The target is a BMC domain from Eubacteriales.

Target sequence: MLTIRIILAPDSGTVNLLSRRTGPDGKVRLQEKRPGAIGLFEARLPDLYYYADCAVKASNVAAIEISGNCPQHVSTIALLGDVEAVRHSLGVIRQLEAEGGKDEI

Starting nanobody, numbered sequentially along the chain: QVQLVESGGGLVQAGDSLRLSCAASGLISSIKIMGWFRQAPGREREFVASILVKVGVTYGTDSVKGRFAISRDNAKNTMYLQMNSLKPEDTAVYYCAASRGYRLDPKSAYWGQGTQVTVSS

All structures and outcomes described here come from computational prediction of the binding interface, not from measurement.

The first variant changes the binder's CDR2, with K to L at position 54 and Y to W at position 59. K54 lies against the target's Q95, A98 and E99, with a backbone hydrogen bond to Q95, while Y59 touches E84. Together, the mutations greatly improve predicted binding, and the variant becomes the reference. L54 keeps the hydrogen bond, and W59 spreads across the target's S59, E84, A85 and H88. The larger ring plausibly buries more surface, although this pair cannot apportion the credit.

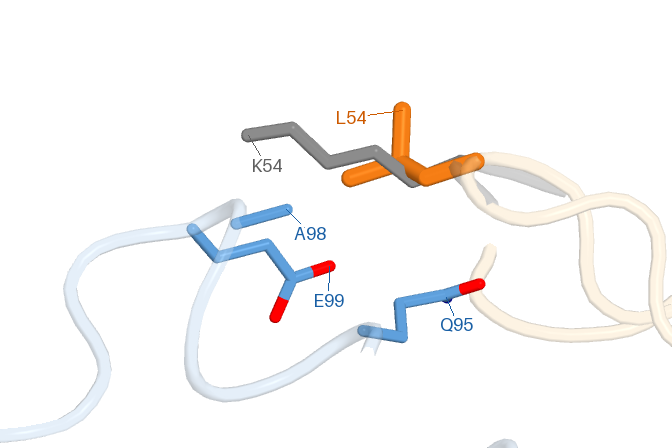
K to L at position 54 beside target Q95, A98 and E99, with the old side chain gray, the new one orange and the target's residues blue. Dashes in these pictures mark polar contacts in a single prediction; the description keeps to bonds found in a majority of the models.

In CDR3, Y to V at position 102 replaces a residue that covers target V92, Q95 and L96 and hydrogen bonds to E99 and, through a backbone contact, H88. This binder is predicted to be weaker than the reference. Valine retains V92 but otherwise meets the target's C54, K57 and A58, probably being too short to span the helix as the ring does.

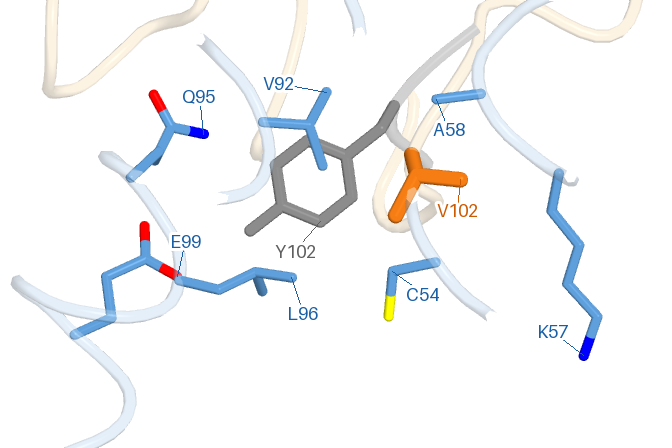
Y to V at position 102, with target C54, K57, A58, V92, Q95, L96 and E99.

The next variant combines T to V at position 58 with W to Y at position 59. T58 only grazes target E84 and R87, whereas W59 covers the broad patch around E84. The pair counts as a large loss in predicted binding. V58 makes no steady contact and Y59 reaches only E84, which suggests that the smaller ring is costly, though neither mutation is isolated.

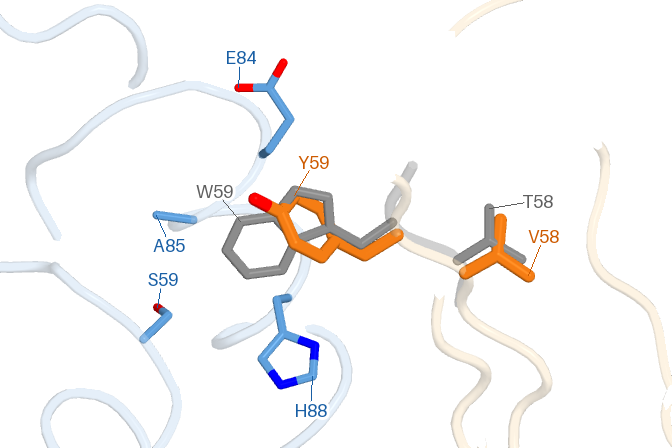
W to Y at position 59 and T to V at position 58, with target S59, E84, A85 and H88.

V to A at position 55 trims a CDR2 residue that rests on target G91, R94 and Q95. Owing to this mutation, the modelled complex weakens. Alanine keeps its contact and backbone hydrogen bond with Q95 but loses G91 and R94, so valine's branches appear to supply useful packing.

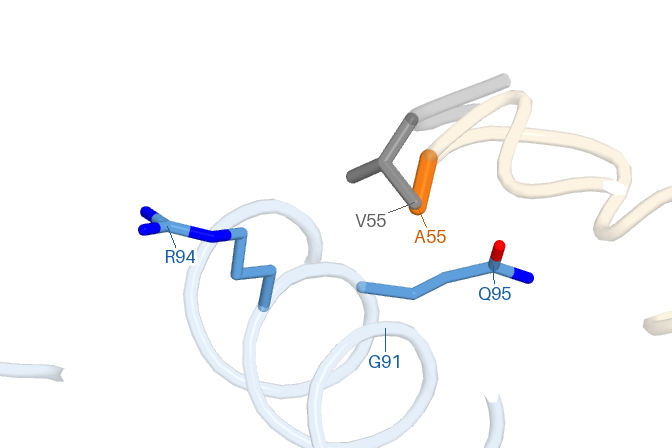
V to A at position 55, with target G91, R94 and Q95.

L to I at position 52 is paired with R to K at position 103. L52, in CDR2, sits against target H88, G91 and V92, while R103, in CDR3, brushes the stretch from K57 to N60. These mutations severely impair predicted binding. No reliable pose emerges, so two chemically conservative changes are disruptive together for reasons the contacts cannot show.

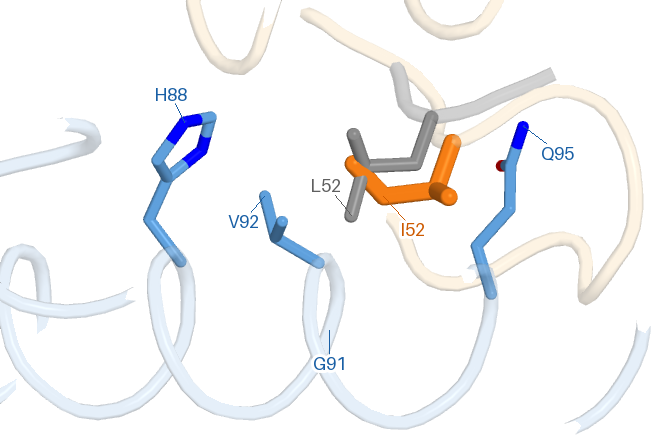
L to I at position 52, with target H88, G91, V92 and Q95.

L to H at position 52 puts a polar ring in place of the leucine facing target H88, G91 and V92. The resulting binder is predicted to be far weaker than the reference. It adopts a different pose, with H52 touching target A58 and hydrogen bonding to its backbone. Histidine presumably fits the largely nonpolar site around G91 and V92 poorly.

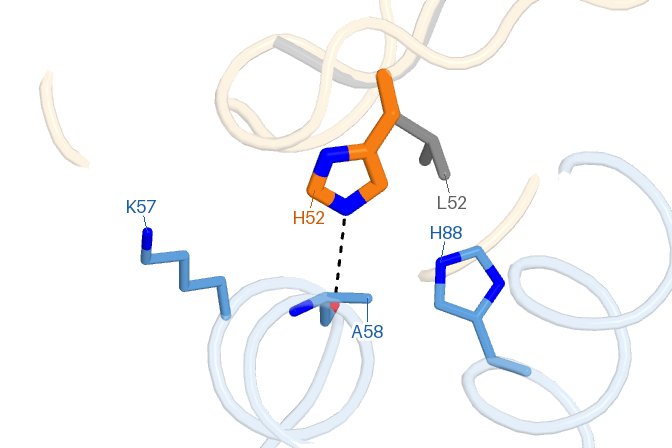
L to H at position 52, with the old binder laid onto the new pose and target K57, A58 and H88 drawn.

R to E at position 103 reverses the charge of the residue that skims target K57 through N60. This amounts to a large loss in computed binding, and the binder cannot be placed with confidence. Arginine's slight contacts do not account for so great an effect.

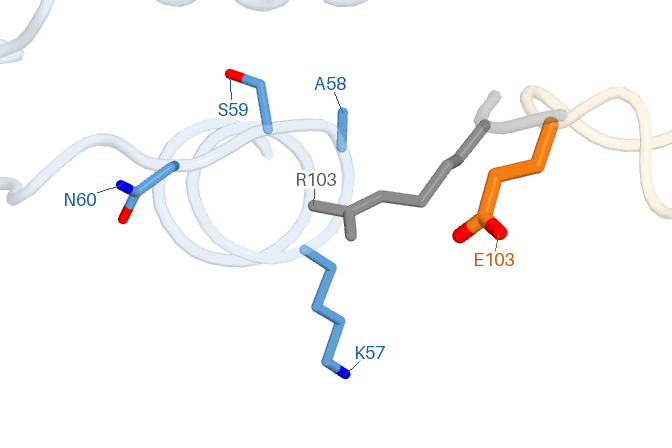
R to E at position 103, with target K57, A58, S59 and N60.

L to K at position 54 restores the starting residue where leucine meets target Q95 and E99. With this reversal, the modelled complex weakens sharply, which establishes leucine's value alongside W59. Lysine keeps those contacts and adds A98; elsewhere, the binder's R103 gains a hydrogen bond to the backbone of target A58, and W59 loses A85. Lysine forms no salt bridge with E99, so it may pay for burying a charge without compensation.

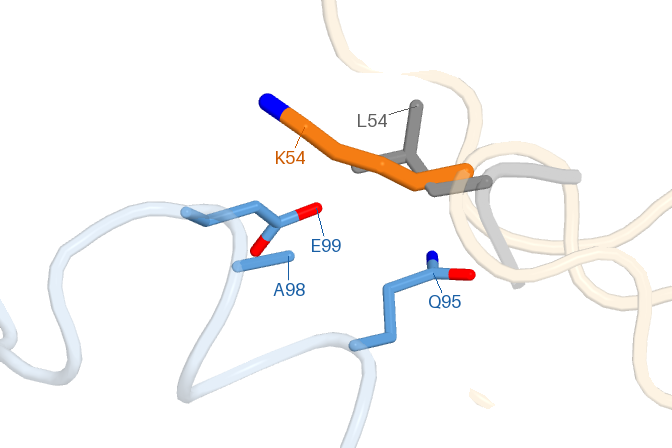
L to K at position 54, with target Q95, A98 and E99.

Another variant joins I to T at position 33, in CDR1, with Y to H at position 102. I33 scarcely reaches target H88, while Y102 lies across V92, Q95 and L96. The combination strongly impairs predicted binding and yields no dependable pose. Both replacements are smaller and more polar, which may erode packing, but either could be responsible.

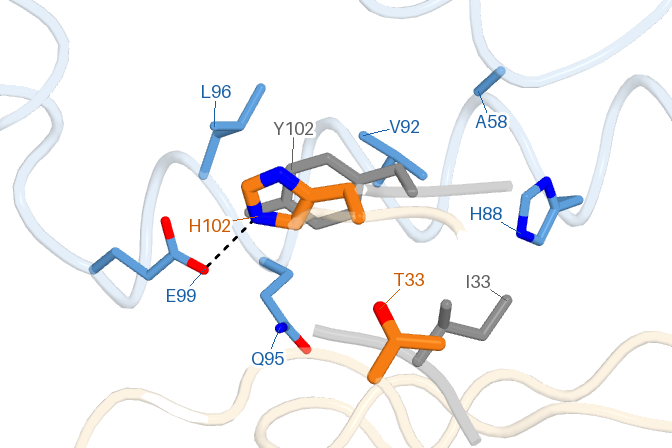
Y to H at position 102 and I to T at position 33, with target A58, H88, V92, Q95, L96 and E99.

R to M at position 103 substitutes a long, neutral side chain for the arginine near target K57 through N60. This binder is expected to be much weaker than the reference, and its placement is uncertain. Since both glutamate and methionine fare badly, arginine's charge or hydrogen bonding may matter more than its sparse contacts imply.

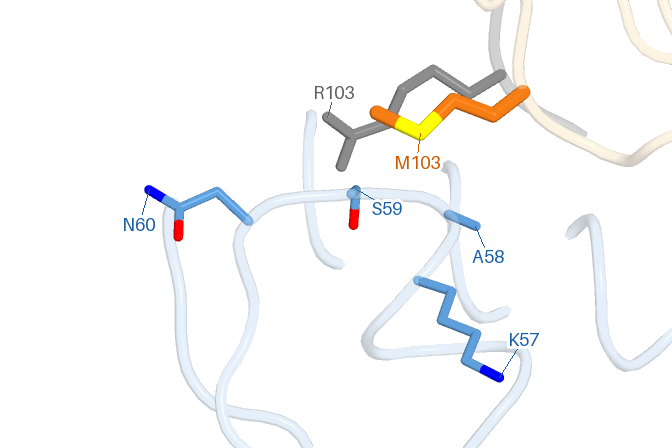
R to M at position 103, with target K57, A58, S59 and N60.

L to F at position 52 accompanies Y to F at position 102, altering two residues that both touch target V92. The result is a large setback for predicted binding. F52 trades H88 for Q95, and F102 retains tyrosine's contacts except the hydrogen bond to E99. The binder's K32 and V55 lose their backbone hydrogen bonds to Q95, and W59 exchanges target S59 for R87. Added bulk at position 52 may be displacing the neighbouring loops.

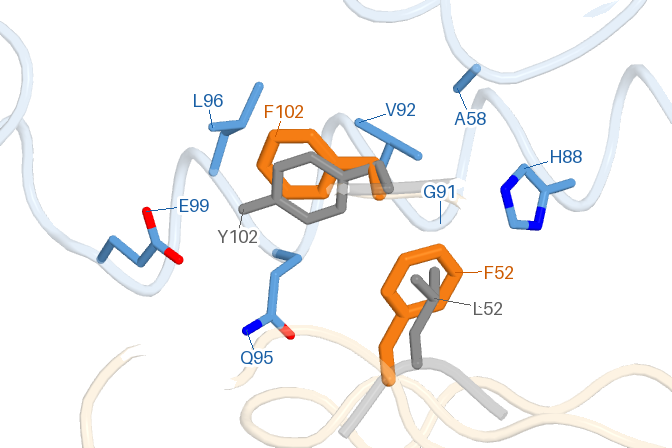
Y to F at position 102 and L to F at position 52, with target A58, H88, G91, V92, Q95, L96 and E99.

K to N at position 32 is combined with R to I at position 103. K32, in CDR1, forms a salt bridge with target E99 and a backbone hydrogen bond to Q95, while R103 lies loosely near K57. With both mutations, the modelled complex is far weaker and has no trustworthy pose. Asparagine cannot form the salt bridge, but losing R103 could be sufficient by itself.

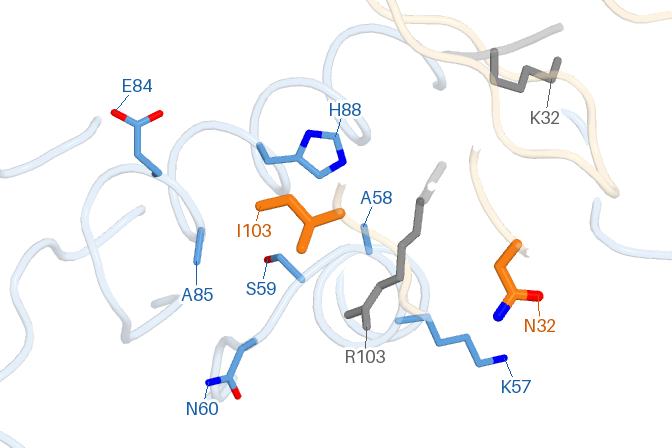
R to I at position 103 and K to N at position 32, with target K57, A58, S59, N60, E84, A85 and H88.

Y to W at position 102 enlarges the ring over target V92, Q95 and L96. Predicted binding hardly moves, and the reference stands. Tryptophan preserves that packing and the backbone hydrogen bond to H88, gains A58 and gives up the bond to E99. The site seems to accommodate a larger aromatic without rewarding it.

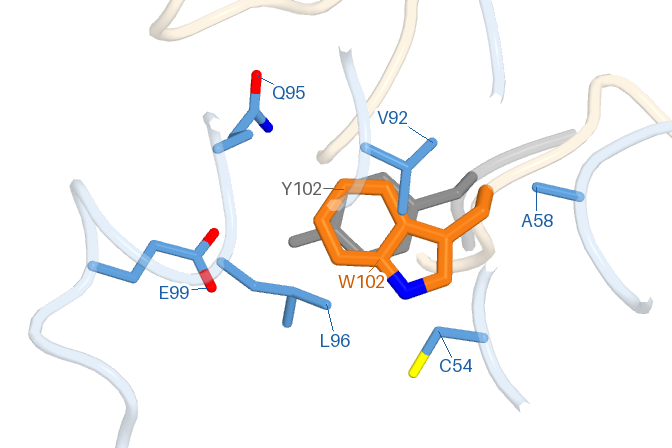
Y to W at position 102, with target C54, A58, V92, Q95, L96 and E99.

L to D at position 52 and L to G at position 54 replace the leucines that contact target H88, G91 and V92, and Q95 and E99, respectively. This binder is predicted to be far weaker than the reference, with no well-defined pose. A charge against a nonpolar patch and a missing side chain could each contribute.

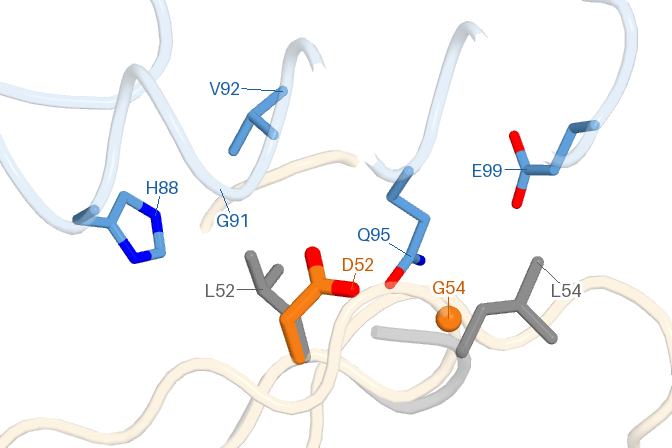
L to D at position 52 and L to G at position 54, with the variant laid onto the earlier design's pose and target H88, G91, V92, Q95 and E99 drawn.

Y to F at position 102, now alone, removes the hydroxyl from the residue that hydrogen bonds to target E99. It is a gain for predicted binding, and the variant becomes the reference. F102 keeps V92, Q95, L96 and the backbone bond to H88, suggesting that the ring matters and the hydroxyl is dispensable. It also implicates F52, alone or in combination with F102, in the earlier pair's loss.

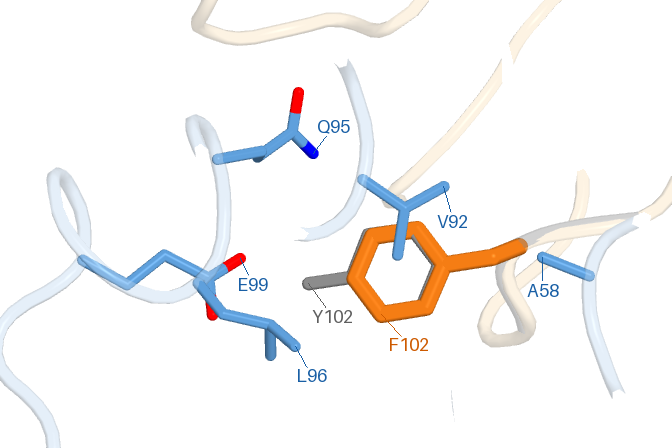
Y to F at position 102, with target A58, V92, Q95, L96 and E99.

K to R at position 32 is paired with V to T at position 53, in CDR2. Both original residues make backbone hydrogen bonds to target Q95, and K32 also pairs with E99. Owing to these mutations, the modelled complex strengthens, and both are carried forward. R32 keeps the hydrogen bond and salt bridge, whereas T53 only grazes Q95. The contacts do not explain the gain or assign it to either mutation.

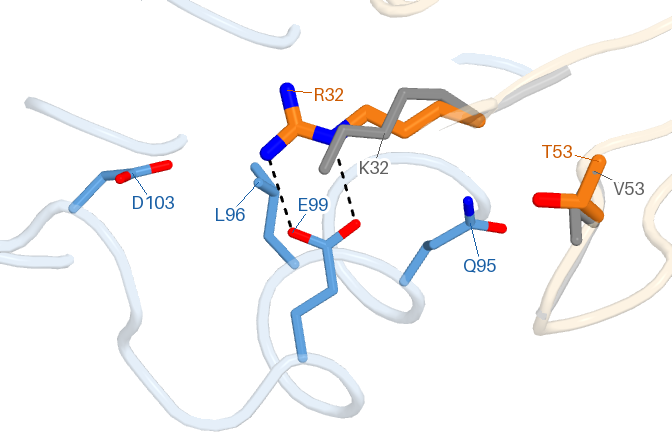
K to R at position 32 and V to T at position 53, with target Q95, L96, E99 and D103.

This variant is the best overall. It differs from the start by R32, T53, L54, W59 and F102, has a confidently modelled interface, and is predicted to bind far better.

Final sequence: QVQLVESGGGLVQAGDSLRLSCAASGLISSIRIMGWFRQAPGREREFVASILTLVGVTWGTDSVKGRFAISRDNAKNTMYLQMNSLKPEDTAVYYCAASRGFRLDPKSAYWGQGTQVTVSS

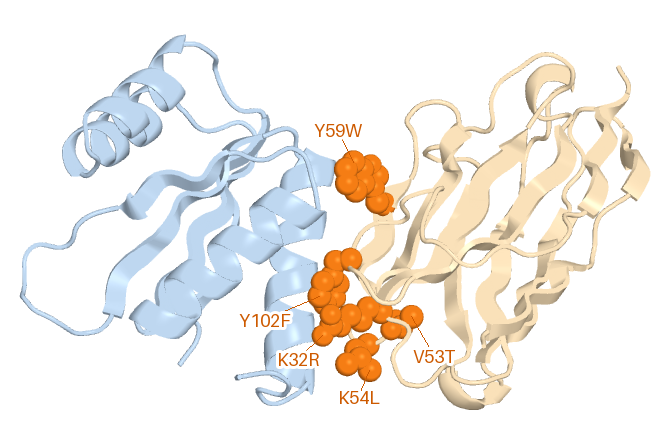
The final complex, with the target pale blue, the binder pale orange and side chains that differ from the start as orange spheres.

The predictions favor a binder that covers the target's helix from E84 to E99 with nonpolar side chains while preserving backbone hydrogen bonds to Q95 and H88. On the binder, this means leucines at 52 and 54, valine at 55, and an aromatic at 102, preferably phenylalanine. Tryptophan at 59 also appears favorable, though it is never varied alone. Positive residues at 32 and framework position 65 pair with the target's E99 and E84, and R103 is best retained despite its limited contact. The predictions discourage polar or bulkier residues at 52, lysine at 54, smaller side chains at 55 or 102, and loss of the arginine at 103.